Client: My target is a bacterial RelE/ParE family toxin from a type II toxin-antitoxin system: MEVLWSARASEDIERIYWRIRASNPVAAREVVQTLYDGCSALREFPNRGRVGRMKGRRELVFPSLPYIVVYQFKEHAVEISRIYHGAQDWP

My starting minibinder is: MSKKKVSLLIIFDDDSGQLSLSAQDEDGNTISRILLLDKSKKKKIKKAIKKIAENLPNAKPLDLEPKGIILEIGDFDSPEEAIEFIKKELEKQ

This is the structural model for those sequences.
């Protein structure tokens, strides 16, 4: 299954990179690497994320990071829709 | 006169052919550009980005398998100049 990135998700990961880069360039690269690897794994394990809060969406959670990847199925692909900061109070 | 440190983030999504270029100077001024490239040339494009990084003294390429390459490069007058430099280098390929 292919993994596609929406323009919005691409902007999200760029924003995350620059925000962290301002204080810790090494950590910024590591965080982006972790997020990208997790998203890329969805091509083999598309149901690994939990059913999300919004209809038709799933969420990939990262235990060591305060980010959540929202994704959905489109035709023959998984589309990364958003990456947002939401480390607190997830069910 | 002194040049500003400019950092550039390059992400190439080889499944879609989308190339994202984002540059930031020392003052936090940031510009971004998104280009749609011919994904049938994805191996050539990825090789070109790595080659550009290898030829720049301050570049620190980070290879994101399978879909992207992050490249930090600096020593430009402005974020715009950094973006145009990368665009010109990729056009040579």
């Amino acid at each position: 299954m292919e993994v596609l990135w929406s323009a919005r998700a691409s902007e999200d990961i760029e924003r995350i990179y620059w925000r962290i880069r301002a204080s810790n360039p090494v950590a910024a690269r590591e965080v982006v690497q972790t997020l990208y690897d997790g998203c890329s794994a969805l091509r083999e394990f598309p149901n690994r994320g939990r059913v999300g809060r919004m209809k038709g969406r799933r969420e990939l959670v990262f235990p060591s990071l305060p980010y959540i990847v929202v994704y959905q199925f489109k035709e023959h692909a998984v589309e990364i829709s958003r990456i947002y900061h939401g480390a607190q109070d997830w069910p | 006169m002194s040049k500003k440190k400019v950092s550039l983030l390059i992400i190439f999504d080889d499944d879609s052919g989308q190339l994202s270029l984002s540059a930031q100077d020392e003052d936090g001024n940031t510009i971004s550009r998104i280009l749609l490239l011919d994904k049938s040339k994805k191996k050539k494009i990825k090789k070109a980005i790595k080659k550009i990084a290898e030829n720049l003294p301050n570049a620190k390429p980070l290879d994101l398998e399978p879909k992207g390459i992050i490249l930090e490069i600096g020593d430009f007058d402005s974020p715009e100049e950094a973006i145009e430099f990368i665009k010109k280098e990729l056009e040579k390929q």

Which site are we considering?

Consultant: A mostly helical surface spanning target residues A7 to Y36, plus the strand from E2 to W5 and the loop residue S6. All structures and binding changes here are computed, with none measured at the bench. Your starting binder, the current lead, has no reliable placement on the target.

Client: Does a binder with D63->G and E72->L outperform it?

Consultant: No, it is predicted to underperform. Acids disappear from the binder's fourth and fifth strands, but neither version docks convincingly, so contacts cannot say why.

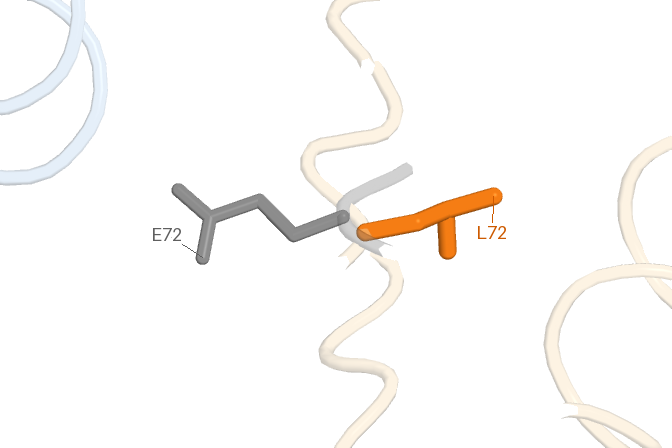
E72->L with the old binder overlaid on the new pose and no target residue nearby; close-ups show old side chains gray, new ones orange and target residues blue. Only one of the repeated predictions is pictured each time, with dashes for its possible hydrogen bonds; the description keeps to bonds found in a majority of the models.

Client: Does binding survive Q24->L with L64->N intact?

Consultant: No, predicted binding weakens. The second strand gains a hydrophobic side chain and the fourth loses one, with the placement still uncertain.

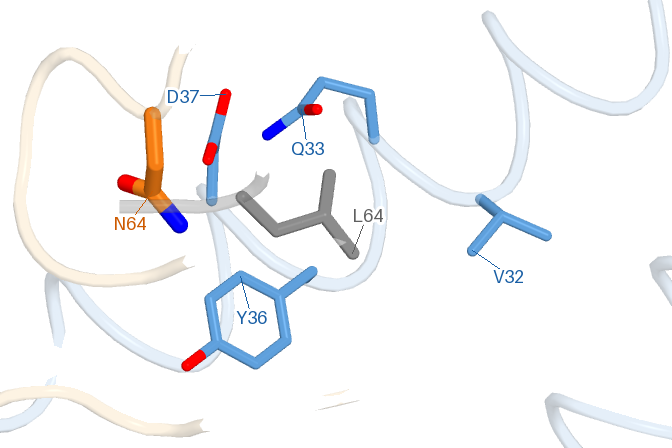
L64->N near target V32, Q33, Y36 and D37.

Client: Would ordering D63->S with E72->Y give me a better binder?

Consultant: No, expect a worse one. Replacing those same acids with hydroxyl-bearing residues also leaves the pose unresolved.

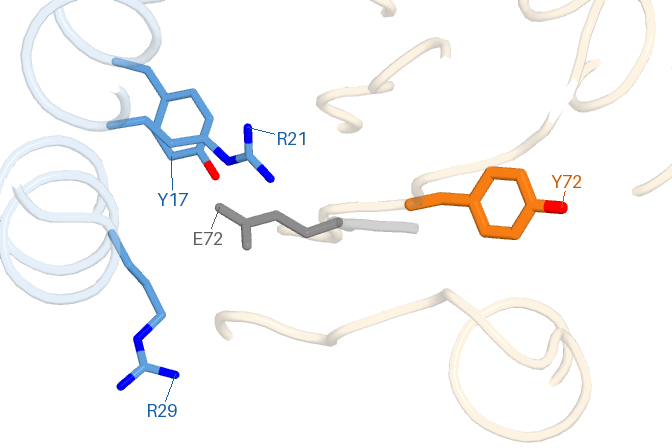
E72->Y near target Y17, R21 and R29.

Client: Does the mutant with L8->W and Q18->T beat the current lead?

Consultant: No, it falls behind in the prediction. The first strand gets bulkier and the second gains a branched residue, without dependable contacts to interpret.

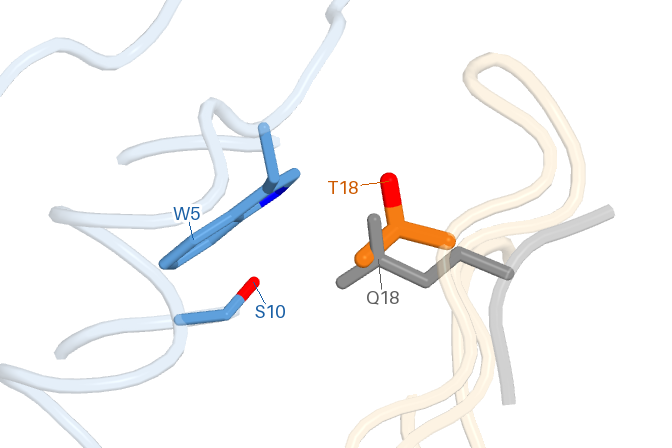
Q18->T near target W5 and S10.

Client: Does binding hold up under L9->K and E72->D?

Consultant: No, modelled binding drops. A leucine becomes charged and an acid gets shorter, and the binder still finds no clear seat.

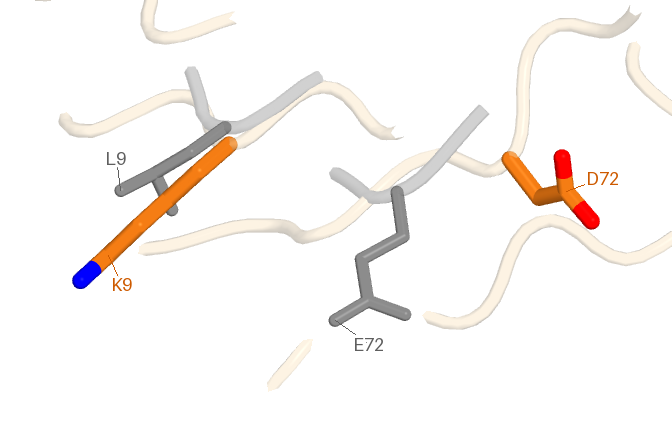
L9->K and E72->D, with the old binder overlaid on the new pose and no target residue nearby.

Client: Would S22->T with S32->H be a better order?

Consultant: No, a worse one by prediction. These serines in the second and third strands both grow, but the docking is too doubtful to supply a reason.

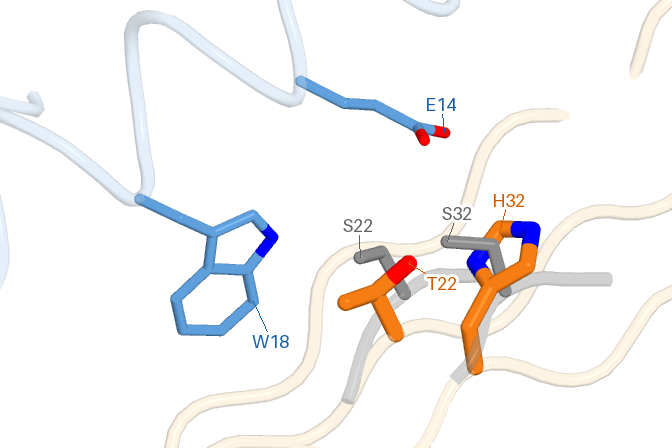
S22->T and S32->H near target E14 and W18.

Client: Does L9->E with I11->V outperform the current lead?

Consultant: No, it is expected to do worse. Both mutations reduce hydrophobic bulk on the first strand, and I cannot separate their effects.

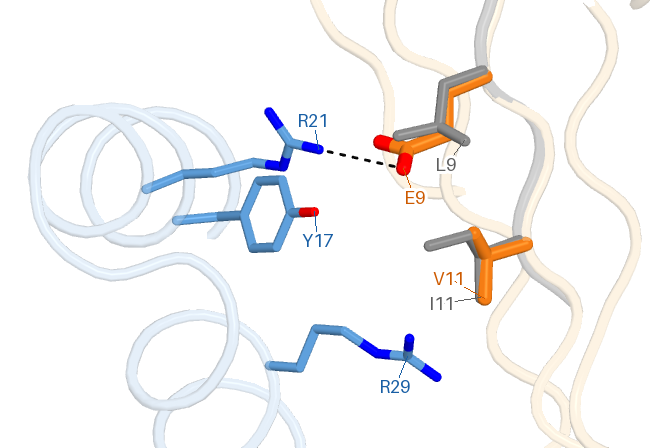
L9->E and I11->V near target Y17, R21 and R29, with the old binder overlaid on the new pose.

Client: Does binding survive I31->L?

Consultant: Yes, it is predicted to stay about the same. This third-strand swap only moves a branch point. The pose stays uncertain, and we keep the starting sequence.

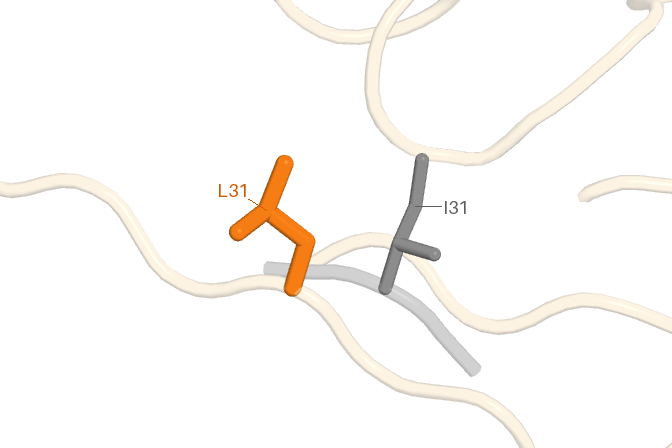
I31->L, with no target residue close enough to draw.

Client: Would ordering S20->V with E72->Y get me something better?

Consultant: No, the prediction is worse. The second strand loses a hydroxyl and the fifth trades an acid for a ring, with no trustworthy interface emerging.

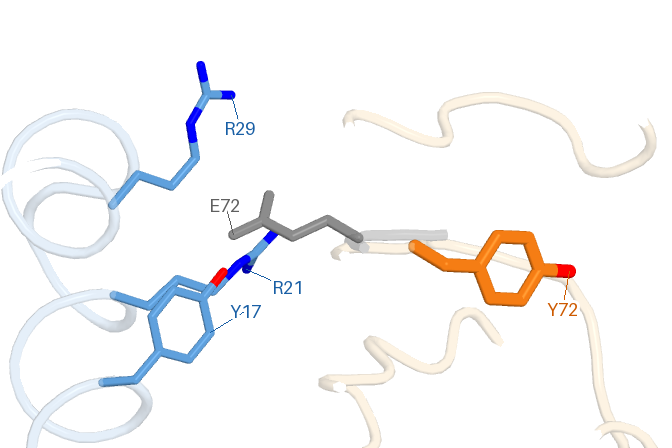
E72->Y beside target Y17, R21 and R29.

Client: Does L64->M with E72->K come out ahead?

Consultant: No, it trails in the modelling. Neither a more flexible hydrophobic residue nor a reversed charge settles the pose, so the cause is unclear.

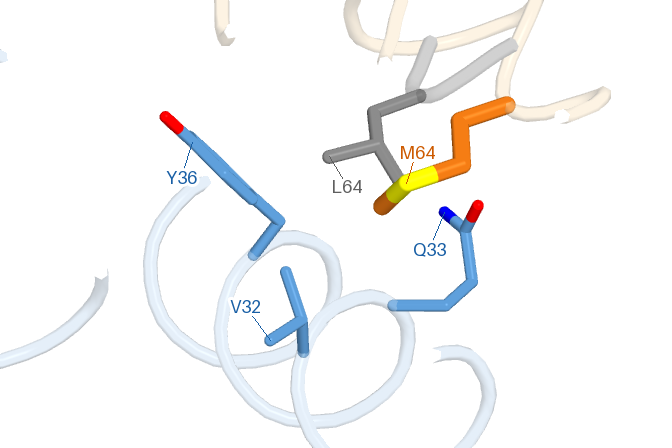
L64->M near target V32, Q33 and Y36.

Client: Does binding withstand D63->V and G68->F?

Consultant: Yes, predicted binding improves, and a credible pose appears. Binder V63, on the fourth strand, rests against target Y36, while F68, on the fifth, lies against target W5 and Y36. Those rings probably prefer hydrophobic partners to an acid and a glycine, though the pair shares the credit. This becomes the current lead.

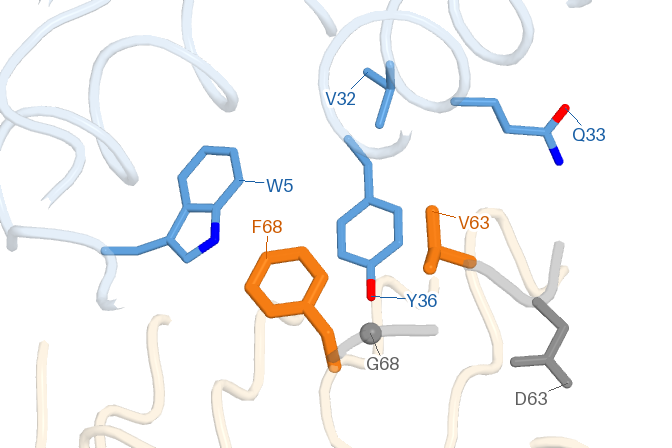
G68->F and D63->V with target W5, V32, Q33 and Y36.

Client: Would adding I11->V give me a better binder?

Consultant: Yes, a better one is predicted, so we keep it. Binder I11 presses against target I13 and E14, whereas valine only grazes target S10 and E14. Binder I70 also gains contact with target V32, so the smaller residue may let the sheet settle. Its earlier appearance came with L9->E and an undocked binder, a different setting.

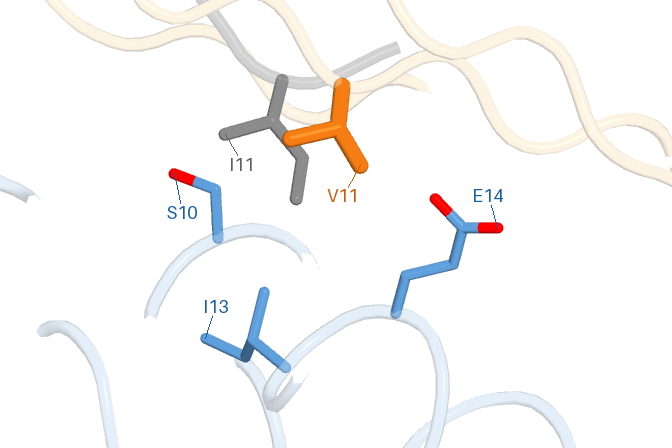
I11->V with target S10, I13 and E14.

Client: Does L9->K with K67->N outperform the current lead?

Consultant: No, it is predicted to be far worse, and the pose becomes unreliable. In the current lead, binder L9 nestles against target E14, Y17 and W18, and the loop residue K67 forms a salt bridge with target E2. Putting charge into that aromatic patch could be costly, as could losing the bridge.

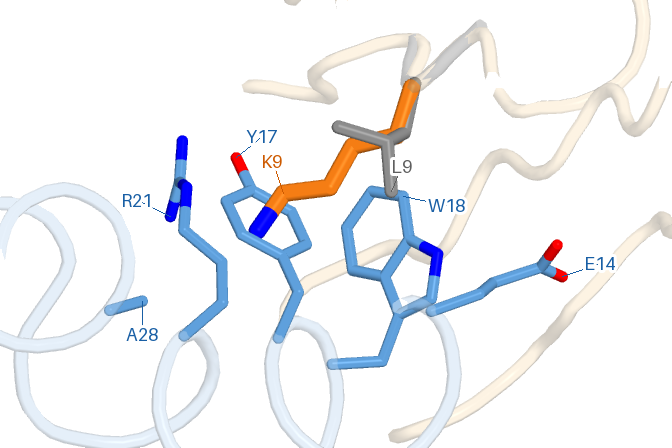
L9->K overlaid on the earlier design's pose, with target E14, Y17, W18, R21 and A28.

Client: Does binding survive K60->Q and I70->M intact?

Consultant: Yes, and it is computed to improve, so both carry forward. Binder K60, on the fourth strand, sits against the similarly charged target R29; glutamine hydrogen-bonds to it instead, plausibly relieving repulsion. M70 keeps isoleucine's contacts with target I13 and V32. Meanwhile, binder E72 gives up its salt bridge with target R29 and leans on target R21.

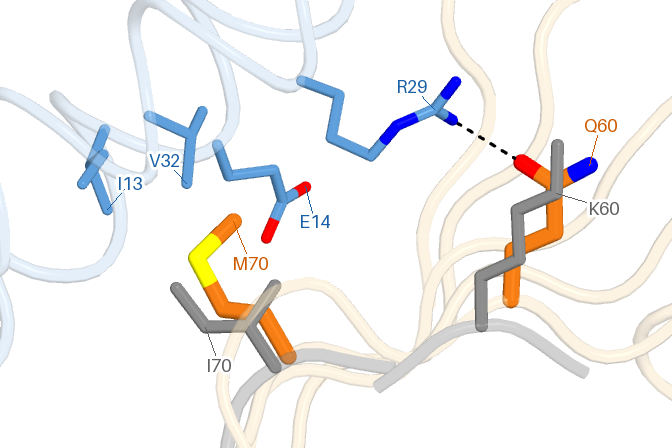
I70->M and K60->Q with target I13, E14, R29 and V32.

Client: Would Q18->V with K42->R be a better order?

Consultant: Yes, a better binder by prediction, and it becomes the current lead. Valine touches target A7 just as glutamine does, while binder position 42, in a helix, has no lasting target contact either way. Binder D13 and S16 gain hydrogen bonds to the target's W5 backbone and I34 reaches target A7, though S22 loses its bond to target E14. Valine may seat this edge better, but neither mutation is tested alone.

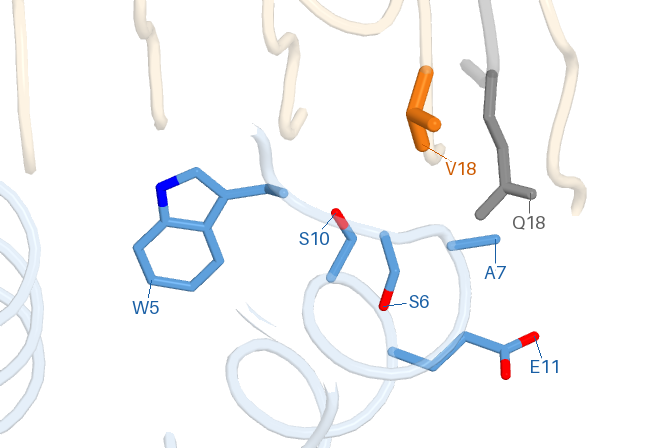
Q18->V with target W5, S6, A7, S10 and E11.

Client: Does D14->E with S20->R outperform that?

Consultant: Yes, it is predicted to, and both stay. Binder S20 hydrogen-bonds to target E14; arginine forms a salt bridge there and stretches along target S10, E11 and E14. Binder S22 regains its bond to target E14, while V11 and I34 give up some packing. Positive charge on this acidic patch is the likelier cause, since the binder's loop position 14 makes no persistent contact before or after.

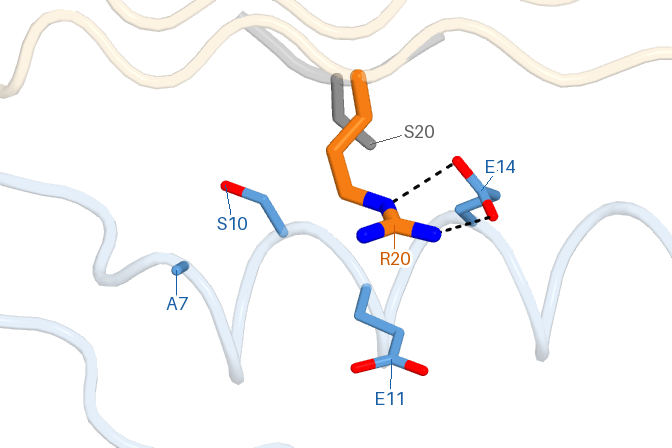
S20->R with target A7, S10, E11 and E14.

Client: Does binding hold up under L9->M and Q24->V?

Consultant: No, modelled binding weakens, so neither is kept. Binder M9 still meets target E14, Y17 and W18, and V24, like glutamine, touches W18. Despite new contacts elsewhere, binder S7 loses its hydrogen bond to target R21, and S22 its bond to target W18. The fit around these residues may depend on shape as well as hydrophobicity.

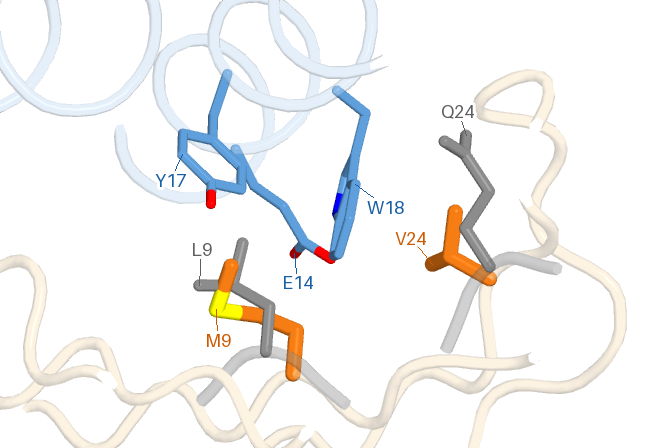
L9->M and Q24->V with target E14, Y17 and W18.

Client: Would ordering D13->H with E72->D give me a better binder?

Consultant: No, expect a worse one, with a shifted pose. Binder H13 retains aspartate's bond to the target's W5 backbone and adds one to A7's, but packs against S6 and A7 instead of W5. Binder S16 loses its own bond to that W5 backbone. D72 still hydrogen-bonds to target Y17, yet loses glutamate's packing on Y17 and R21 and its R21 salt bridge, probably for lack of reach.

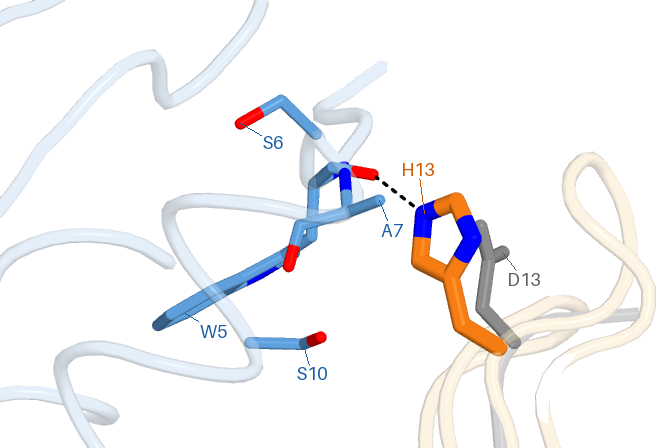
D13->H with target W5, S6, A7 and S10, the old binder overlaid on the new pose.

Client: Which design is best overall?

Consultant: The one carrying I11->V, D14->E, Q18->V, S20->R, K42->R, K60->Q, D63->V, G68->F and I70->M. It has a confident modelled interface and is predicted to bind far better than the start: MSKKKVSLLIVFDEDSGVLRLSAQDEDGNTISRILLLDKSKRKKIKKAIKKIAENLPNAQPLVLEPKFIMLEIGDFDSPEEAIEFIKKELEKQ

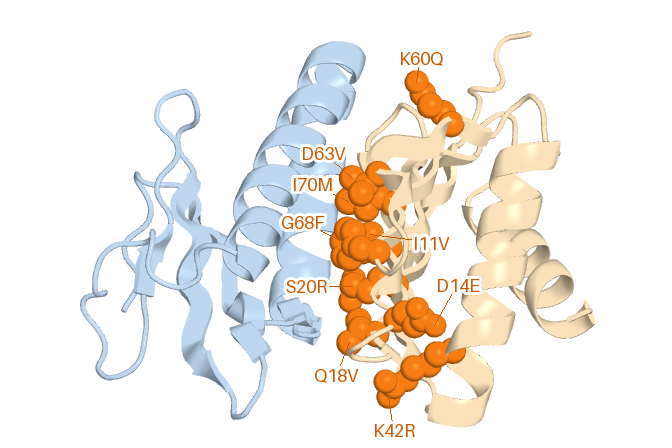
The final complex, with the target pale blue, the binder pale orange and side chains that differ from the start as orange spheres.

Client: So what does this target want from a binder?

Consultant: The predictions favor a sheet with well-fitted hydrophobic side chains: binder V63 and F68 at the target's W5 and Y36 rings, L9 against Y17 and W18, M70 against I13 and V32, and V18 against A7. Binder position 11 does better with the smaller valine.

Around these, they favor matched polar partners: binder R20 and S22 for target E14, the long acid E72 for Y17 and R21, K67 for E2, and D13 and S16 for the W5 backbone. They argue against charge at binder position 9, positive charge facing target R29, and shortening binder E72. Those warnings all come from paired mutations, so each remains an inference.